Scientist: The target is a YbaB/EbfC family nucleoid-associated protein from Aestuariivivens sediminis: MFGDMMSMMGKLKETQKKVEETKRCLDTISINALSDDGNIKITITANRIIKDIDINDSLLQDKVQLEKDLIFTLNKAIEQATKVNETELAAVAKEGLPNIPGLDMFK

The starting design is a nanobody, numbered sequentially along its chain: DVQLQASGGGSVQAGGSLRLSCVASQNISNLSAMGWYRQVPGSQRERVALIMGGFILYAGSVEGRFTISRDNAKNSIYLQMNNLKPEDSAVYYCRAYFNDYYWGQGTQVTVSS

Backbone model:
């Protein structure tokens, strides 16, 4: 029993290390989100840090439309970054988890 | 739509090797994440290998035996599987993120004792 607990603690520590490595890699992953007409491009990391916003000059003529398209495109960028972030962090965490009754470790 | 085509499965004896290939219908040079998963009937798919940016991660059960790689010119990722064990028997799938996650069709790997 004590040996089993120490073995599980070792696997958890190794998993924590892989999680931290994955988090650092997510900072280097750039995701581009486009508005529907392509006039706004947002570049965001997979840790949800915005790196760049590129707005076509044609939108500068219509503040209301610009604001609407920017909100939509920003939320799209956050959603796409979140999907990558959560998918890859969940996968690495599940790889390191011990077999726990009632937990599906292959999700 | 993005298509991923996995191939290279087959039957081998324990200790043998196989190389899986996954060809994408779109350019993979700037992909955020690519990986290999496997599934035993009645279980969920498990990730065995990941390439994400410049990082490569393996599941502990395959580390040291499996090698993931990519060839951007052929729009392909590979899984070299060495020292195969009966517990490696599964349907293998590639997965990649383009603008969403996509799955390839599976390729069966069977390792006999």
């Amino acid at each position: 029993m004590f040996g089993d607990m120490m073995s599980m603690m070792g696997k958890l520590k190794e998993t924590q290390k892989k999680v931290e490595e994955t988090k650092r890699c997510l900072d280097t992953i750039s995701i581009n989100a486009l508005s529907d007409d392509g006039n706004i491009k947002i570049t965001i990391t997979a840790n949800r840090i915005i790196k760049d916003i590129d707005i076509n000059d044609s939108l500068l003529q219509d503040k209301v439309q610009l604001e609407k398209d920017l909100i939509f495109t920003l939320n799209k960028a956050i959603e796409q970054a979140t999907k990558v972030n959560e998918t890859e962090l969940a996968a690495v965490a599940k790889e390191g988890l011990p077999n726990i009754p009632g937990l599906d470790m292959f999700k | 739509d993005v298509q991923l085509q996995a191939s290279g499965g087959g039957s081998v004896q324990a200790g043998g090797s196989l190389r899986l290939s996954c060809v994408a219908s779109q350019n993979i040079s700037n992909l955020s994440a690519m990986g290999w998963y496997r599934q035993v009937p009645g279980s969920q798919r498990e990730r065995v290998a990941l390439i994400m940016g410049g990082f490569i991660l393996y599941a502990g059960s395959v580390e040291g035996r499996f090698t993931i790689s990519r060839d951007n010119a052929k729009n392909s990722i590979y899984l070299q599987m060495n020292n195969l064990k009966p517990e490696d028997s599964a349907v293998y799938y590639c997965r990649a993120y383009f603008n969403d996650y996509y799955w390839g069709q599976g390729t069966q790997v069977t390792v006999s004792s």

How does it sit?

Colleague: Mainly across two helical stretches of the target. In CDR2, M52 lies against target C25, L26 and I29, and F55 against C25. In CDR3, Y97 meets target V84, D100 pairs with K83, and Y101 covers K83, V84 and T87 while hydrogen bonding to E88. Framework R47 forms salt bridges with target E88 and E95, and E63 with K18. All structures and binding outcomes here are computer predictions, not measurements.

Scientist: With that as the template, true or false: S32F, L50W and Y101W together would cost it binding.

Colleague: True, the predicted loss is large. S32 in CDR1 only grazes target I29 to I31, and L50 in CDR2 grazes E88. The variant has no reliable placement. Three larger side chains may crowd the interface, but their effects can't be separated.

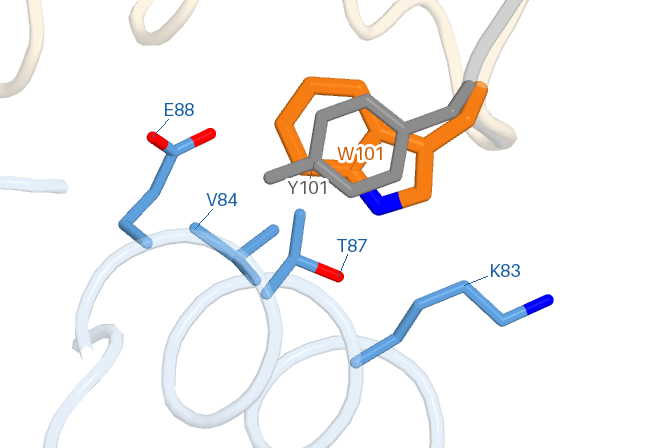
Y101W overlaid on the earlier pose near target K83, V84, T87 and E88, with the old side chain gray, the new orange and the target blue. Here and below, any dashes link polar atoms that lie close in one sampled model; some don't hold up in repeat predictions, and the text doesn't count them.

Scientist: How would you tag G53I, R95T and D100R: better, worse or tie?

Colleague: Far worse in the prediction, with no dependable pose. G53 in CDR2 and R95 in CDR3 make only glancing contact. D100R puts a positive charge where an acid paired with target K83, a plausible but unisolated cause.

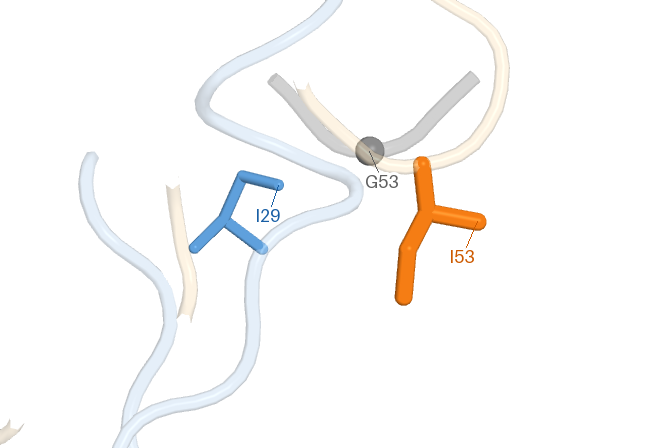
G53I overlaid on the earlier pose beside target I29.

Scientist: With G53V alone, does it still hold the target as well?

Colleague: No, its predicted hold is much weaker. Glycine just brushes target I29, yet valine leaves the placement uncertain. A branched, nonpolar side chain may fit this spot poorly.

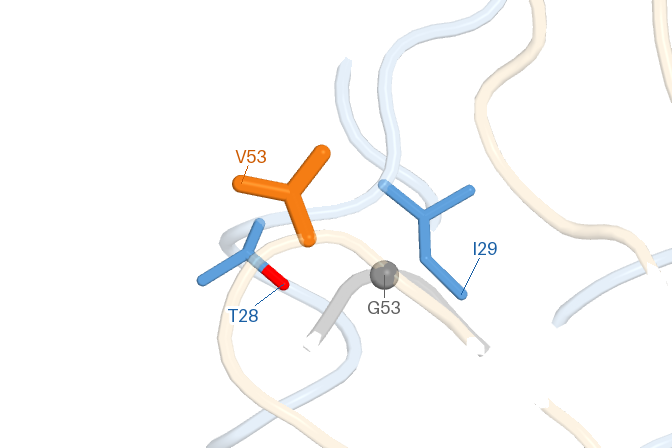
G53V beside target T28 and I29.

Scientist: Does binding survive Y101H intact?

Colleague: No, predicted binding falls sharply, and no clear pose emerges. The shorter histidine probably can't both cover the target's helix and reach E88 as tyrosine does.

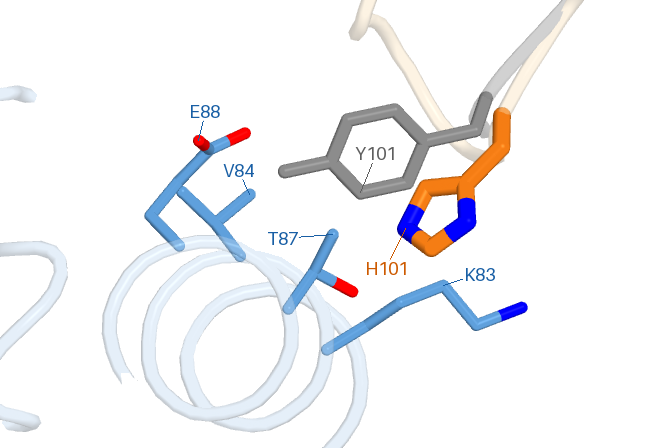
Y101H overlaid on the earlier pose near target K83, V84, T87 and E88.

Scientist: Do L50F, D100E and Y101V make it a weaker binder?

Colleague: Yes, far weaker by prediction, without a trustworthy pose. D100E keeps the charge facing target K83, but L50F adds bulk and Y101V removes the ring and hydroxyl. Any of them could contribute.

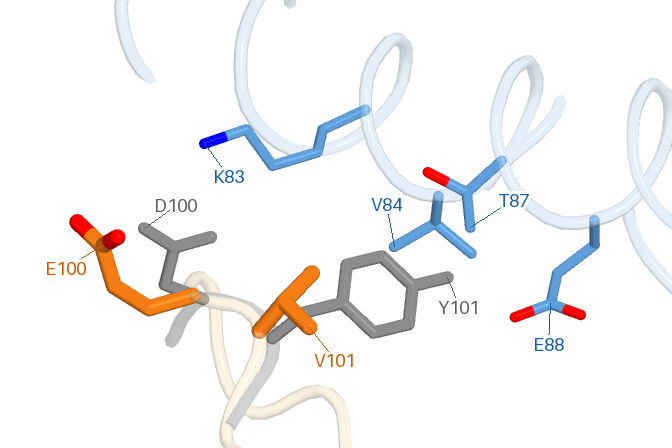
Y101V and D100E overlaid on the earlier pose near target K83, V84, T87 and E88.

Scientist: True or false: F55K would cost some binding.

Colleague: True, predicted binding drops. Lysine still touches target C25, and binder L57 gains contact with E21. The contacts don't explain the loss, though a charged group may suit C25 less well than a nonpolar one.

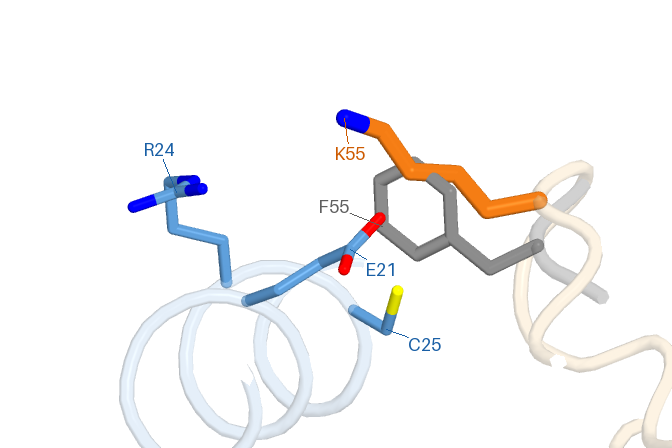
F55K near target E21, R24 and C25.

Scientist: Is Y101M better, worse or a tie?

Colleague: Much worse, as modelled, with no settled pose. Methionine is nonpolar but lacks the flat ring and the hydroxyl for target E88, so greasiness alone seems insufficient.

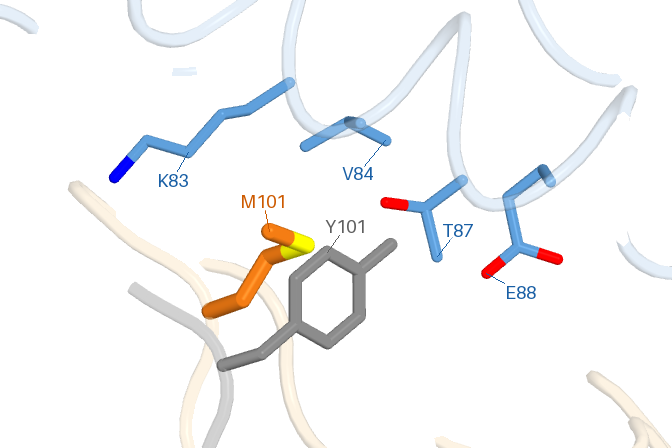
Y101M near target K83, V84, T87 and E88.

Scientist: Does the G53M variant hold on as well as the template?

Colleague: No, far less well in the prediction, and its position is uncertain. Methionine is flexible and unbranched, so branching alone probably isn't the difficulty beside target I29.

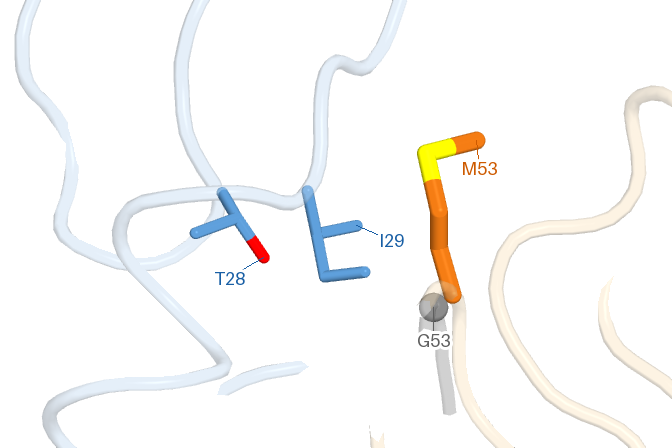
G53M overlaid on the earlier pose beside target T28 and I29.

Scientist: Does binding come through L57Q intact?

Colleague: Yes, and it is predicted to improve. This CDR2 leucine only skims target E21 and T22. Glutamine lies along target K18 and hydrogen bonds to its backbone and to T22, so an amide seems to suit this polar patch. Binder A33 also gains contact with target E88. This becomes the template.

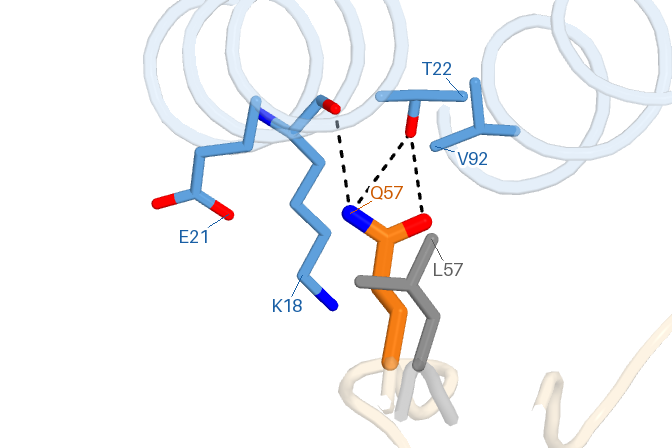
L57Q among target K18, E21, T22 and V92.

Scientist: Do L50W, Y97A and Y101G weaken it?

Colleague: Yes, predicted binding is far weaker, with no reliable pose. Both CDR3 rings that cover target V84 disappear while position 50 grows. Lost packing is a likely cause, though no single mutation can be blamed.

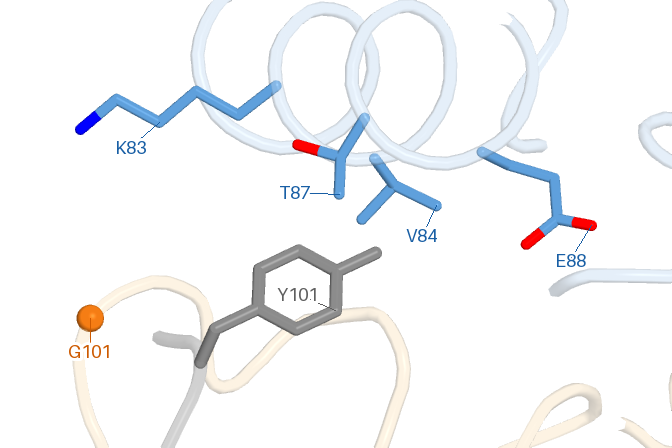
Y101G near target K83, V84, T87 and E88.

Scientist: True or false: A33S, Y97L and F98L would cost binding.

Colleague: False, it gains predicted binding. L97 keeps tyrosine's contact with target V84, S33 in CDR1 gives up alanine's contact with E88, and CDR3 position 98 has no lasting contact either way. Binder S32 now meets target I29, and M52 trades L26 for E88. Binder R47 loses its E88 salt bridge and nears the like-charged K18. These mixed shifts don't explain the gain or single out a mutation. All three enter the template.

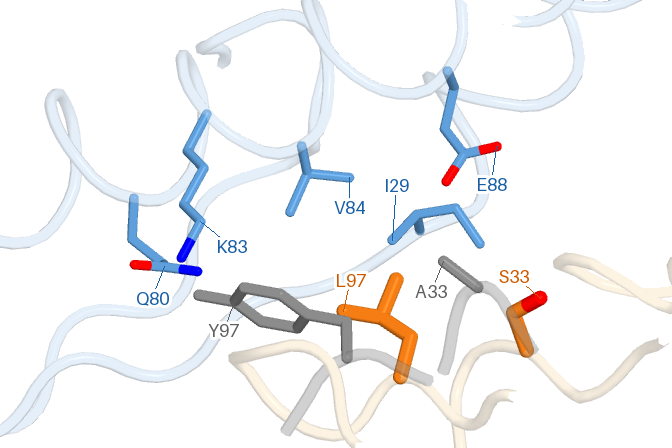
Y97L and A33S near target I29, Q80, K83, V84 and E88.

Scientist: What tag does G53N get?

Colleague: A predicted tie. In this template, glycine's backbone hydrogen bonds to target T28, while asparagine bonds to both that residue's backbone and side chain. Polarity may be why it is tolerated, although the nonpolar replacements were made in an earlier template. Glycine stays.

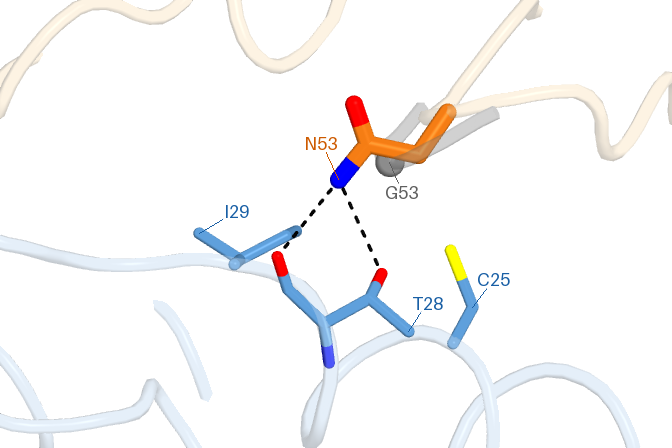
G53N beside target C25, T28 and I29.

Scientist: With F55M, Q57T and Y101E, does it hold on as well as before?

Colleague: No, the predicted hold is far poorer, with no clear placement. The side chains meeting target C25 and T22 both change, and an acid replaces the tyrosine beside target E88. Repulsion is plausible, but this round can't isolate it.

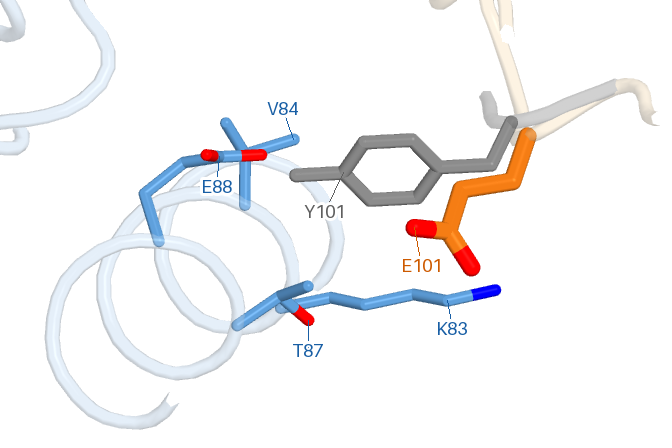
Y101E overlaid on the earlier pose near target K83, V84, T87 and E88.

Scientist: Does binding survive L97F?

Colleague: Not intact, it is predicted to weaken. Phenylalanine reaches target I31, Q80 and K83 as well as V84, and binder R47 regains its E88 salt bridge. But binder S32 leaves target I29, and M52 leaves E88. The ring may shift the overall fit, so more contact needn't help.

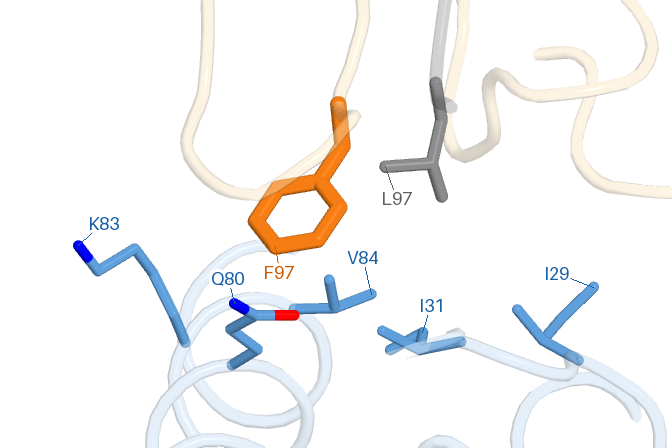
L97F among target I29, I31, Q80, K83 and V84.

Scientist: Does F55L make it a weaker binder?

Colleague: No, a stronger one by prediction. Leucine keeps target C25 and adds E21. Binder M52 regains target L26, Q57 bonds to the K18 backbone again, and R47 moves clear of K18 and rests against E95. The smaller nonpolar side chain may let CDR2 settle better. F55L joins the template.

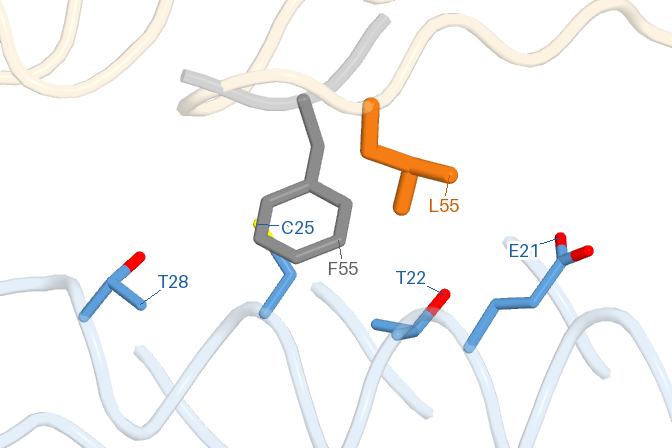
F55L near target E21, T22, C25 and T28.

Scientist: True or false: Y101K would cost binding.

Colleague: True, predicted binding declines. Lysine keeps target T87 but loses V84 and the hydrogen bond to E88, despite its opposite charge. Binder S33 picks up a bond to target E88, while N99 loses one to N32. Charge apparently can't replace tyrosine's shape, so Y101 stays.

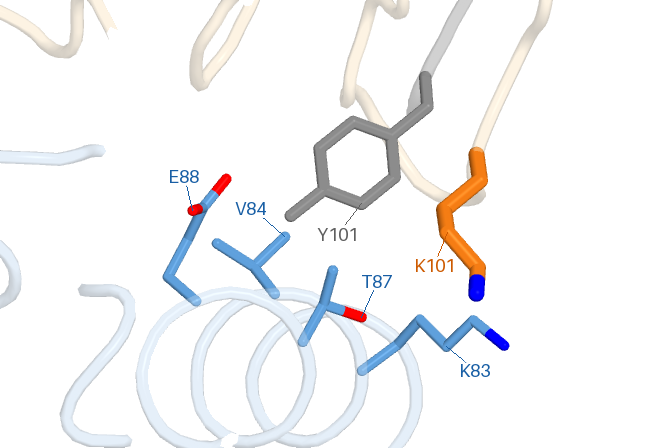
Y101K near target K83, V84, T87 and E88.

Scientist: Which design comes out best overall?

Colleague: The one carrying A33S, F55L, L57Q, Y97L and F98L, predicted to bind far better than the start, with a confidently modelled interface: DVQLQASGGGSVQAGGSLRLSCVASQNISNLSSMGWYRQVPGSQRERVALIMGGLIQYAGSVEGRFTISRDNAKNSIYLQMNNLKPEDSAVYYCRALLNDYYWGQGTQVTVSS

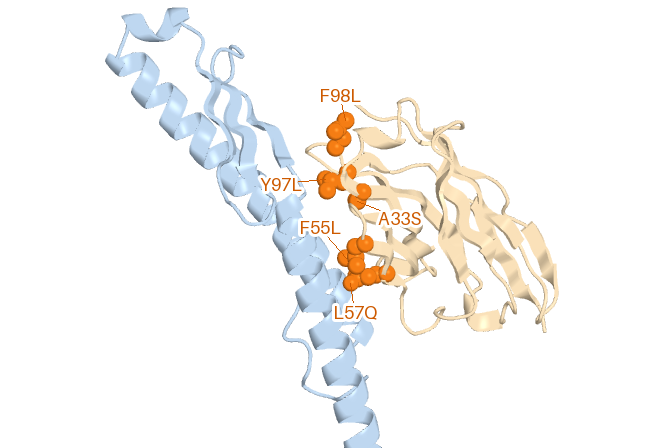
The final complex, with the target pale blue, the binder pale orange and the side chains changed from the start as orange spheres.

Scientist: So what does this target want from a binder?

Colleague: The predictions favor modest nonpolar side chains surrounded by well-placed polar ones. In CDR2, that means M52 on target C25, L26 and I29, leucine at 55 against C25, and glutamine at 57 bonding to K18, E21 and T22. In CDR3, they favor leucine over phenylalanine at 97 against target V84, and tyrosine at 101 covering V84 and T87 while bonding to E88. The best design also pairs binder R47 with target E95, E63 with K18, R95 with E88 and D100 with K83, though no round tests those pairs alone.

They argue against replacing Y101, putting lysine at 55, or putting a nonpolar side chain at 53, where glycine or asparagine serves. Aromatics at 50 appear only in combinations predicted to bind poorly, so their own effect remains uncertain.